The target is a type II toxin-antitoxin system HicB family antitoxin from Chloroflexota.

Target sequence: MQATPRKLTCYIKKTQSNPETWEGFCVEIDVPAIGDSYEDVVSTLYEAVDNYINYVYERQPEDEQLLLYRPMSGSDALKLMIQERVLQHLPFSRLQIRKVFINAEKGLPAQLDPQYTQLCFVCRKYRDVGLFDLYQSSNTSYAWYDTACHLCKQAGKA

Starting binder: NEEEAIDIELLFDDDDDDDDGKVDSQDAKVFKIILEEIDKFDPETRQDVLSFIANRFGSEEIKEKVAAAKTYEEKKKVLKEEVEKLIKRAEQ

Predicted structure:
């Protein structure tokens, strides 16, 4: 039977490792992603979500409900929320973490869910999404906003 | 607070899901900063932050004190006092 589209809560976080990498997380479907850039990790996260969803729907219908919902632990989800909502905004914090929503549905590629505002990683202020370049893969419907807003890019800060 | 030597990026870096770490003096210093800034966040974030901090102390006594407090300001005050106690004990 057709599954209901799922709005997934995802986090994209820049690690402080050396070399620096990016991590992607999905709260409702525990499929981690790692990449060398924001676009790499976002693309990997989309692919991981789509691969998991397709894997679930290829199994017997009686297993589908058990496999469709595999959330990360509540503790890990809360840590990501605190990092995103609070820790990155503290003085001298260099944390870079962004919450995004992705819609997932059987038979359709995962798609970015619209948001009104998002954090600019350079000026560290929430800006209207219209102040960011929107990129889309030429081969897929995968889309993501730039990490820096137009104001920062025009000032040469990005 | 320019002399703060806390490396905020290193806190919560542990990706181990079975990390049962209790609050140490560095975590307490970060919690102090969070509680000083918490009023600027929306009500939902405030409640989630207070719950997160209370759960990280691990003490049932502290959780009971926070639960018995009736208002956001009282809960915040309880947690600020407990965080300060941990910081002062670590300085001895």
């Amino acid at each position: 039977m057709q599954a209901t589209p799922r709005k997934l809560t995802c986090y994209i976080k820049k690690t402080q490792s050396n070399p620096e990498t990016w991590e992607g997380f999905c709260v409702e479907i525990d499929v981690p992603a790692i990449g060398d850039s924001y676009e790499d990790v976002v693309s990997t996260l989309y692919e991981a979500v789509d691969n998991y969803i397709n894997y679930v729907y290829e199994r017997q219908p009686e297993d589908e409900q058990l496999l469709l919902y595999r959330p990360m632990s509540g503790s890990d989800a809360l840590k990501l929320m605190i990092q995103e909502r609070v820790l990155q905004h503290l003085p001298f914090s260099r944390l870079q973490i962004r919450k995004v929503f992705i819609n997932a549905e059987k038979g359709l590629p995962a798609q970015l869910d619209p948001q009104y505002t998002q954090l600019c990683f350079v000026c560290r202020k929430y800006r209207d999404v219209g102040l960011f370049d929107l990129y889309q893969s030429s081969n897929t419907s995968y889309a993501w906003y730039d990490t820096a807003c137009h104001l920062c890019k025009q000032a040469g800060k990005a | 607070n320019e002399e703060e030597a806390i490396d905020i990026e290193l806190l919560f870096d542990d990706d181990d899901d079975d990390d049962d770490g209790k609050v140490d003096s560095q975590d307490a210093k970060v919690f102090k900063i969070i509680l000083e800034e918490i009023d600027k966040f929306d009500p939902e974030t405030r409640q989630d932050v207070l719950s997160f901090i209370a759960n990280r102390f691990g003490s049932e006594e502290i959780k009971e004190k926070v639960a018995a407090a009736k208002t956001y300001e009282e809960k915040k005050k309880v947690l600020k006092e407990e965080v300060e106690k941990l910081i002062k004990r670590a300085e001895q």

All structures and binding effects here are model predictions, and experiments might show otherwise.

## Variant 1: E2→R, I33→V, I34→L

Applied to the starting binder, these replacements are predicted to be detrimental to binding. In the original, E2 only grazes target F92, while I33 and I34, in the binder's first helix, cover the target's hydrophobic V86, L87 and L90. The variant cannot be placed reliably, and no single replacement can be blamed. The starting binder remains the template for further changes.

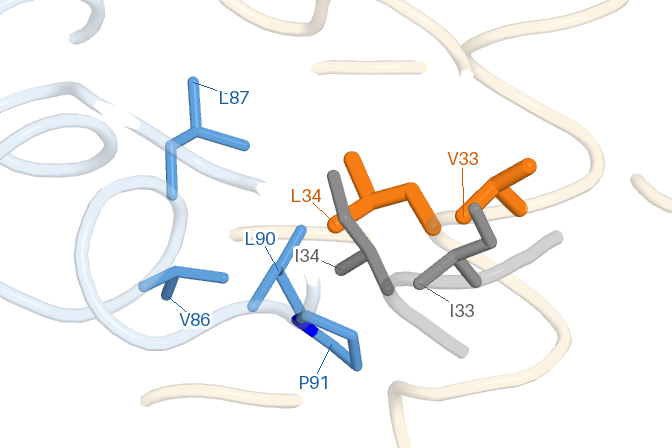
I33→V and I34→L near target V86, L87 and L90, with old side chains gray, new ones orange and target residues blue. In every panel, a dashed line is a polar contact in that particular model; a bond that most other predictions lack is treated as absent in the text.

## Variant 2: D48→L

The takeaway for D48→L is that predicted binding holds about steady. In the binder's second helix, D48 lies against target M81, and leucine also reaches I82. Binder E37 picks up target P91, but binder V49 loses I82, so the gains and loss may cancel. The template is unchanged.

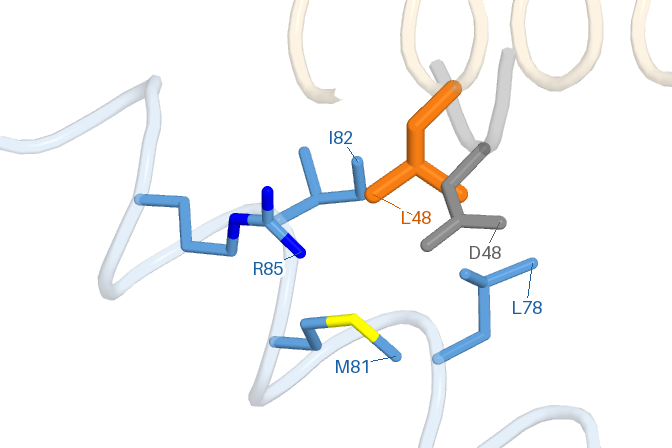
D48→L beside target M81 and I82.

## Variant 3: F41→L

The sequence containing F41→L is predicted to bind more loosely. F41, in the loop between the binder's first two helices, rests on target V86. A smaller, non-aromatic side chain may cover this spot less well, though the variant has no dependable pose to show it. F41 stays.

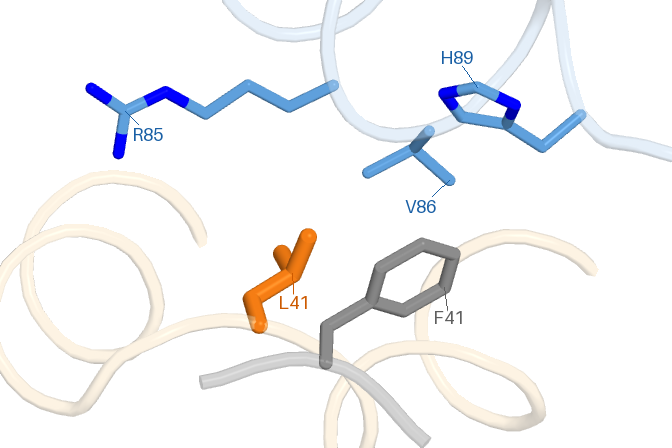
F41→L near target R85, V86 and H89.

## Variant 4: I8→Y, D16→F, E37→N

This variant's modelled interaction gains strength over the template. In the binder's N-terminal loop, I8 touches target L90 and S93. Tyrosine keeps both, extends to L87 and hydrogen-bonds to the P91 backbone. Nearby, binder A5 meets target R94, and binder I6 lies against target F92, making a backbone-to-backbone hydrogen bond with it.

Position 16 has no lasting contact before or after, and N37 touches target L90 as E37 did. The larger ring at position 8 is a plausible source of the gain, but its contribution is not isolated. All three replacements enter the template.

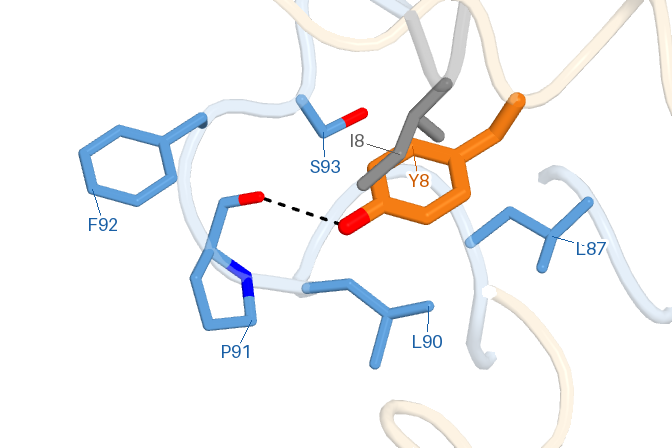
I8→Y among target L87, L90, P91 and S93.

## Variant 5: F41→L

Applied to the new template, F41→L is predicted to be highly detrimental. Phenylalanine here spans target V86 and H89, whereas leucine touches R85 and V86 and leaves H89. Some contacts form elsewhere, but binder Y8 loses its hydrogen bond, I34 leaves target V86 and N37 leaves target L90. The ring may therefore help seat the wider interface, and it is retained.

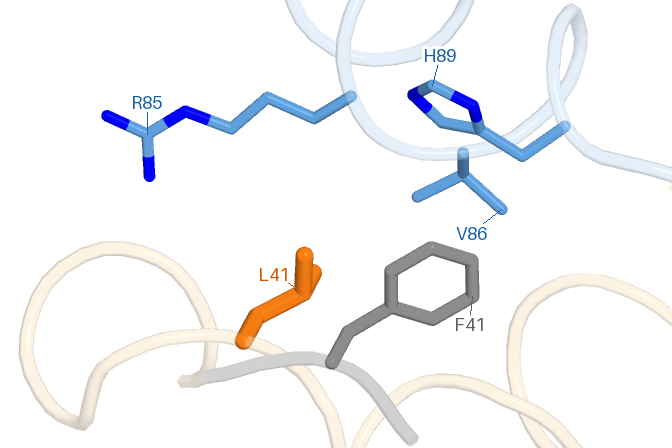
F41→L alongside target R85, V86 and H89.

## Variant 6: E9→A

For E9→A, the takeaway is little change in predicted binding. In the template, this binder loop glutamate forms a salt bridge with target K13 but also sits near the negatively charged target E23. Alanine barely reaches the target, and binder T45 loses its packing against target R85. Removing an attraction and a repulsion together may roughly balance out. The template keeps E9.

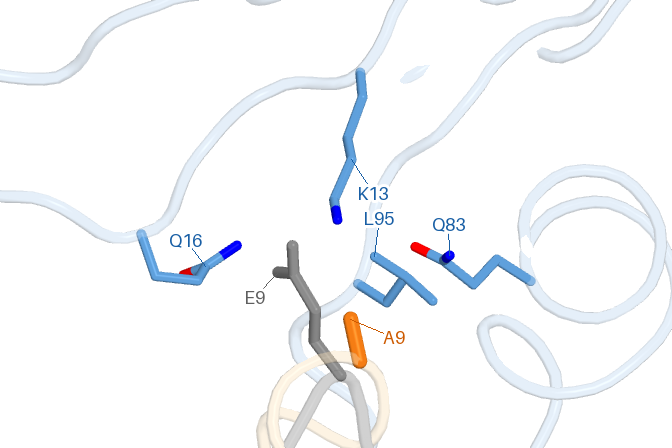
E9→A near target K13, Q83 and L95.

## Variant 7: Y8→D

The sequence containing Y8→D is expected to bind far more loosely, and no reliable pose emerges. Aspartate is short and charged, so it probably cannot replace the tyrosine's cover over target L87 and L90 or its reach to the P91 backbone. Y8 stays.

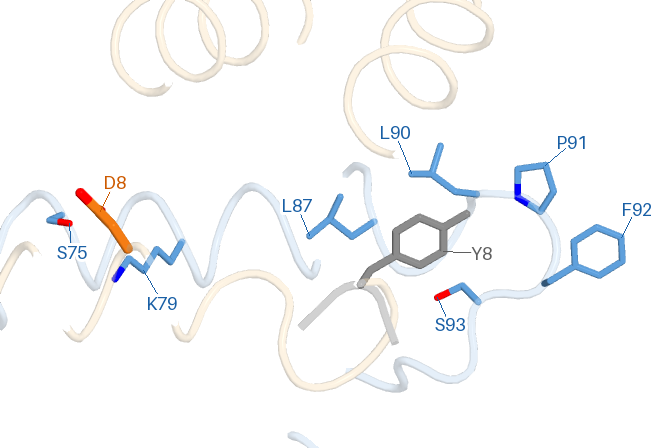
Y8→D laid onto the template's pose, near target L87, L90, P91 and S93.

## Variant 8: E3→G, Y8→E, E9→D

The computed interaction loses much of its strength against the template. Glutamate at position 8 merely brushes target R94, giving up the tyrosine's packing and hydrogen bond. D9 loses the salt bridge to target K13, G3 loses a faint touch on target F92, and binder A5 and I6 also disengage. The effects cannot be separated, but the result fits variant 7 in suggesting that acid suits position 8 poorly. None is carried forward.

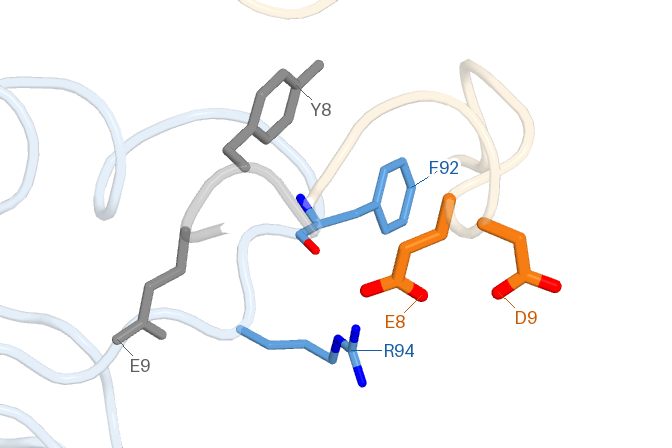
Y8→E and E9→D near target F92 and R94, with the old binder laid onto the new pose.

## Variant 9: F12→Y

Applied to this binder, F12→Y is predicted to be detrimental. F12, in the N-terminal loop, lies against target K79 and L87, and tyrosine retains only L87. A new contact from binder E4 to target F92 and a salt bridge from binder E44 to target R85 do not compensate. The added hydroxyl may fit poorly against this largely nonpolar face, so F12 remains.

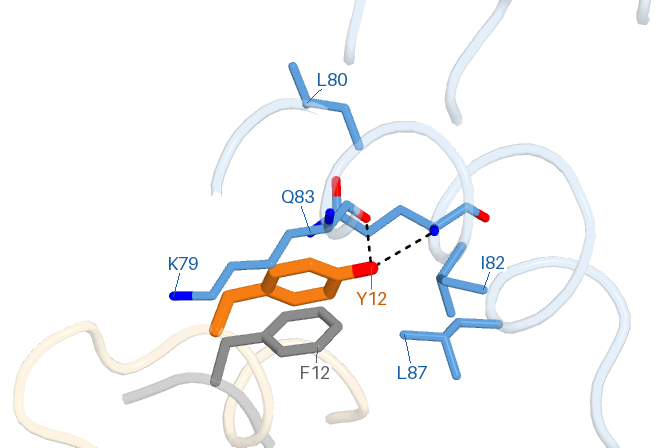
F12→Y near target K79, Q83 and L87.

## Variant 10: I33→V

The takeaway for I33→V alone is that modelled binding stays about level. Both side chains touch target L90, although binder I6 loses its packing against target F92. The smaller branched hydrophobe appears sufficient, which hints that the other replacements mattered more in variant 1, albeit on a different template. I33 is retained.

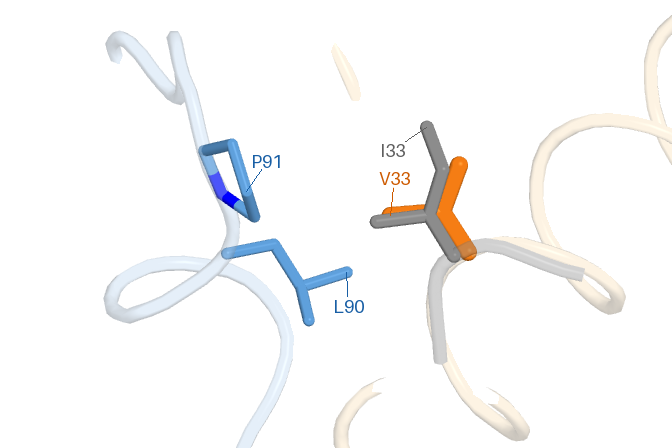
I33→V beside target L90 and P91.

## Variant 11: L11→A

The sequence containing L11→A is predicted to bind more tightly. Neither side chain at this binder loop position makes steady contact with the target, and the contacts of binder A5 and I6 with target R94 and F92 disappear, backbone hydrogen bond included. The contacts do not explain the gain, but those lost appear dispensable. A11 joins the template.

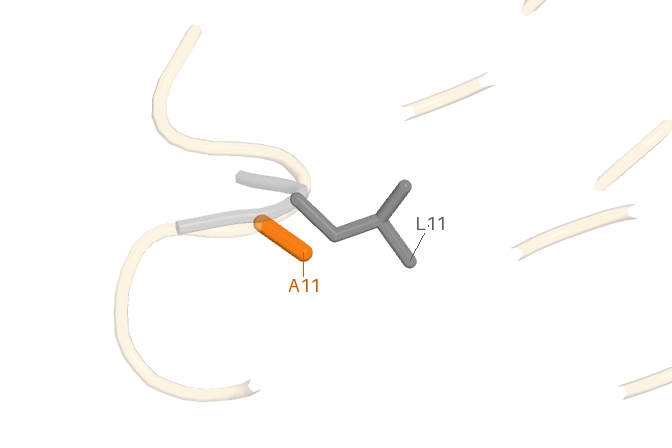
L11→A, with no target residue close enough to draw.

## Variant 12: N1→W

The predicted interaction of the N1→W variant keeps roughly the template's strength. Neither residue engages the target from the binder's N-terminal tip, so the large ring presumably has nothing to cover. N1 stays.

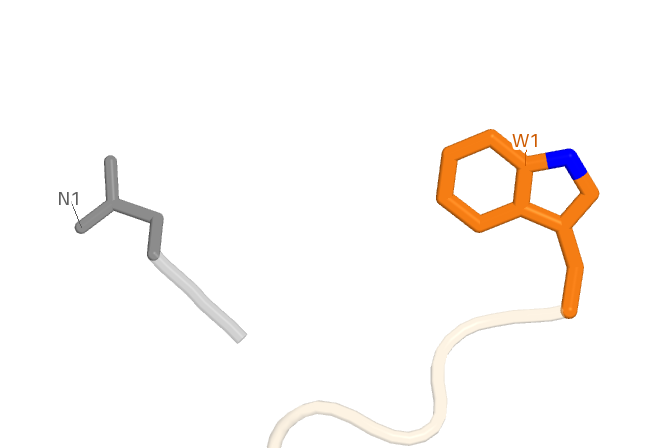
N1→W, with the old binder laid onto the new pose and no target residue close enough to draw.

## Variant 13: D14→S

Applied to this template, D14→S is predicted to be about neutral. The binder's loop aspartate only skims target K79, and serine makes no lasting contact. Binder R56 comes near the like-charged K79, with no evident cost. D14 seems peripheral and is left in place.

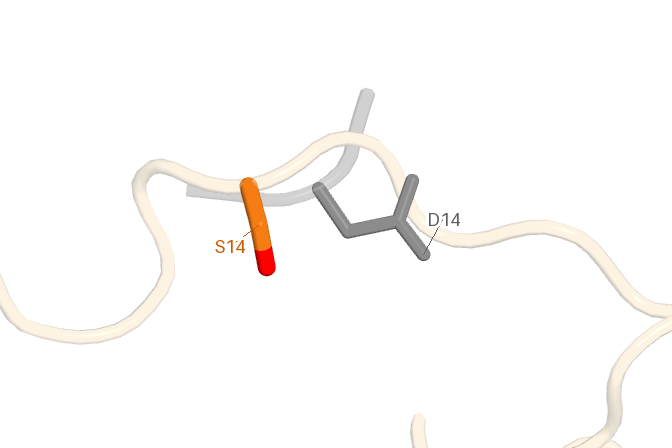
D14→S, with no target residue near enough to show.

## Variant 14: D48→L

The takeaway for D48→L on this template is that predicted binding improves. Aspartate touches only target M81, while leucine lies across M81, I82 and R85, and binder V49 gains target V86. A nonpolar side chain suits methionine, isoleucine and the aliphatic stem of arginine. The same replacement was neutral in variant 2, where V49 lost a contact, so the benefit probably depends on how the surrounding helix sits. L48 enters the template.

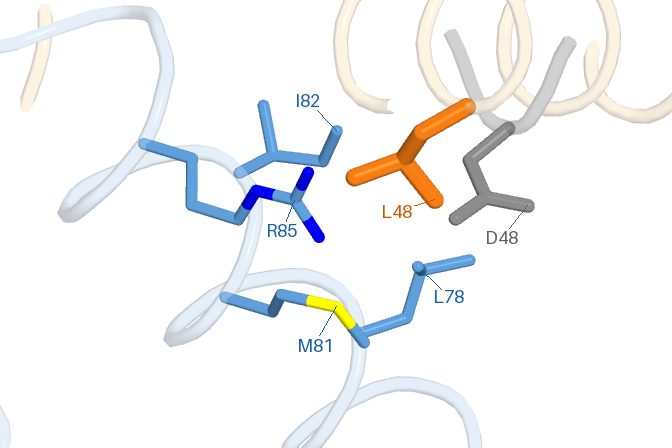
D48→L against target M81, I82 and R85.

## Variant 15: F41→L

The sequence containing F41→L is expected to bind much more loosely than the updated template. Leucine holds on to target V86 but loses H89, with no other contact changes. As in variant 5, this points to the ring's reach toward the histidine as important. F41 stays.

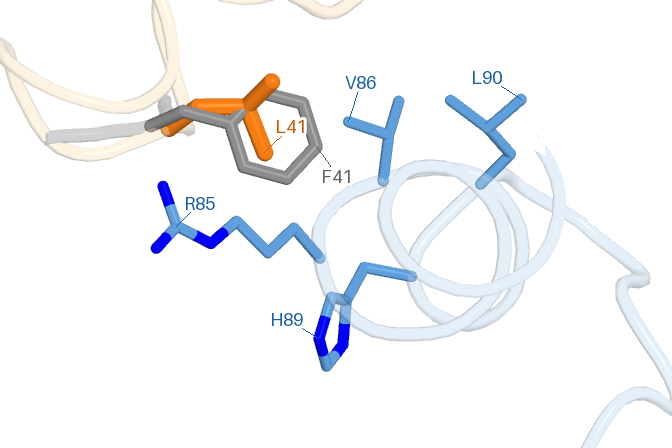
F41→L beside target V86 and H89.

## Variant 16: E2→L, E3→L, F41→L

This variant's modelled interaction is far weaker than the template's, and its placement is uncertain. In the template, E2 has no steady partner and E3 only grazes target F92, while F41 spans target V86 and H89. F41→L alone was already very costly, so it could account for the loss, and the terminal leucines evidently offer no rescue. None is kept.

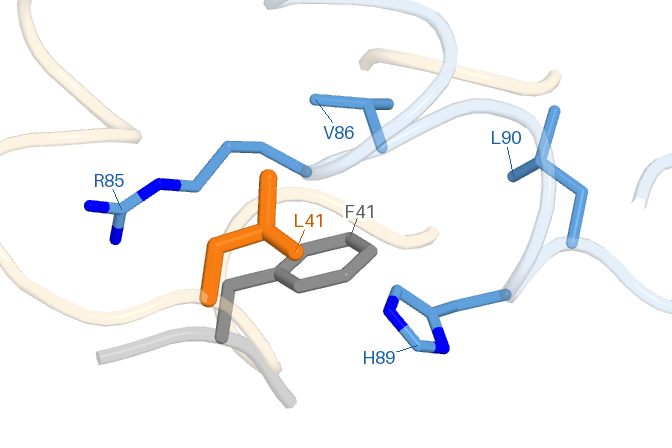
F41→L near target R85, V86, H89 and L90.

## What the predictions favor

The best design is variant 14, carrying I8→Y, L11→A, D16→F, E37→N and D48→L. It is predicted to bind far better than the starting binder, with a confidently modelled interface.

Final binder: NEEEAIDYELAFDDDFDDDDGKVDSQDAKVFKIILENIDKFDPETRQLVLSFIANRFGSEEIKEKVAAAKTYEEKKKVLKEEVEKLIKRAEQ

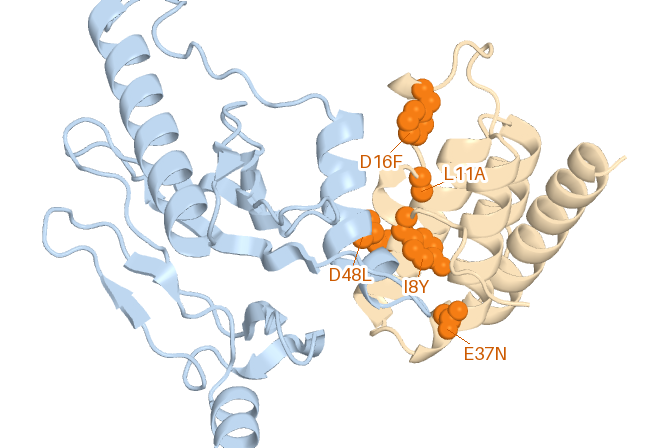
The final complex, with the target pale blue, the binder pale orange and side chains that differ from the start as orange spheres.

The predictions favor nonpolar cover along the target's L78–H89 helical stretch and the loop that follows. The best-supported choices are aromatic: binder Y8 over target L87, L90, S93 and L95, F12 on L87, and F41 across V86 and H89.

Aliphatic side chains fill in between. Binder position 33 accepts isoleucine or valine against target L90, I34 covers V86 and L87, and leucine at 48 can help by spanning M81, I82 and R85. Binder V49 on target V86 and F52 on L78 and I82 complete the patch, though neither was varied.

Polar contacts border it: binder T45 hydrogen-bonds to target R85, and binder D13 and E9 pair with target K79 and K13, respectively. The E9 bridge appears optional, and binder positions 1 and 14 tolerate the replacements tried. The predictions argue against acidic residues at binder position 8, tyrosine at 12 and, most consistently, leucine in place of the ring at 41.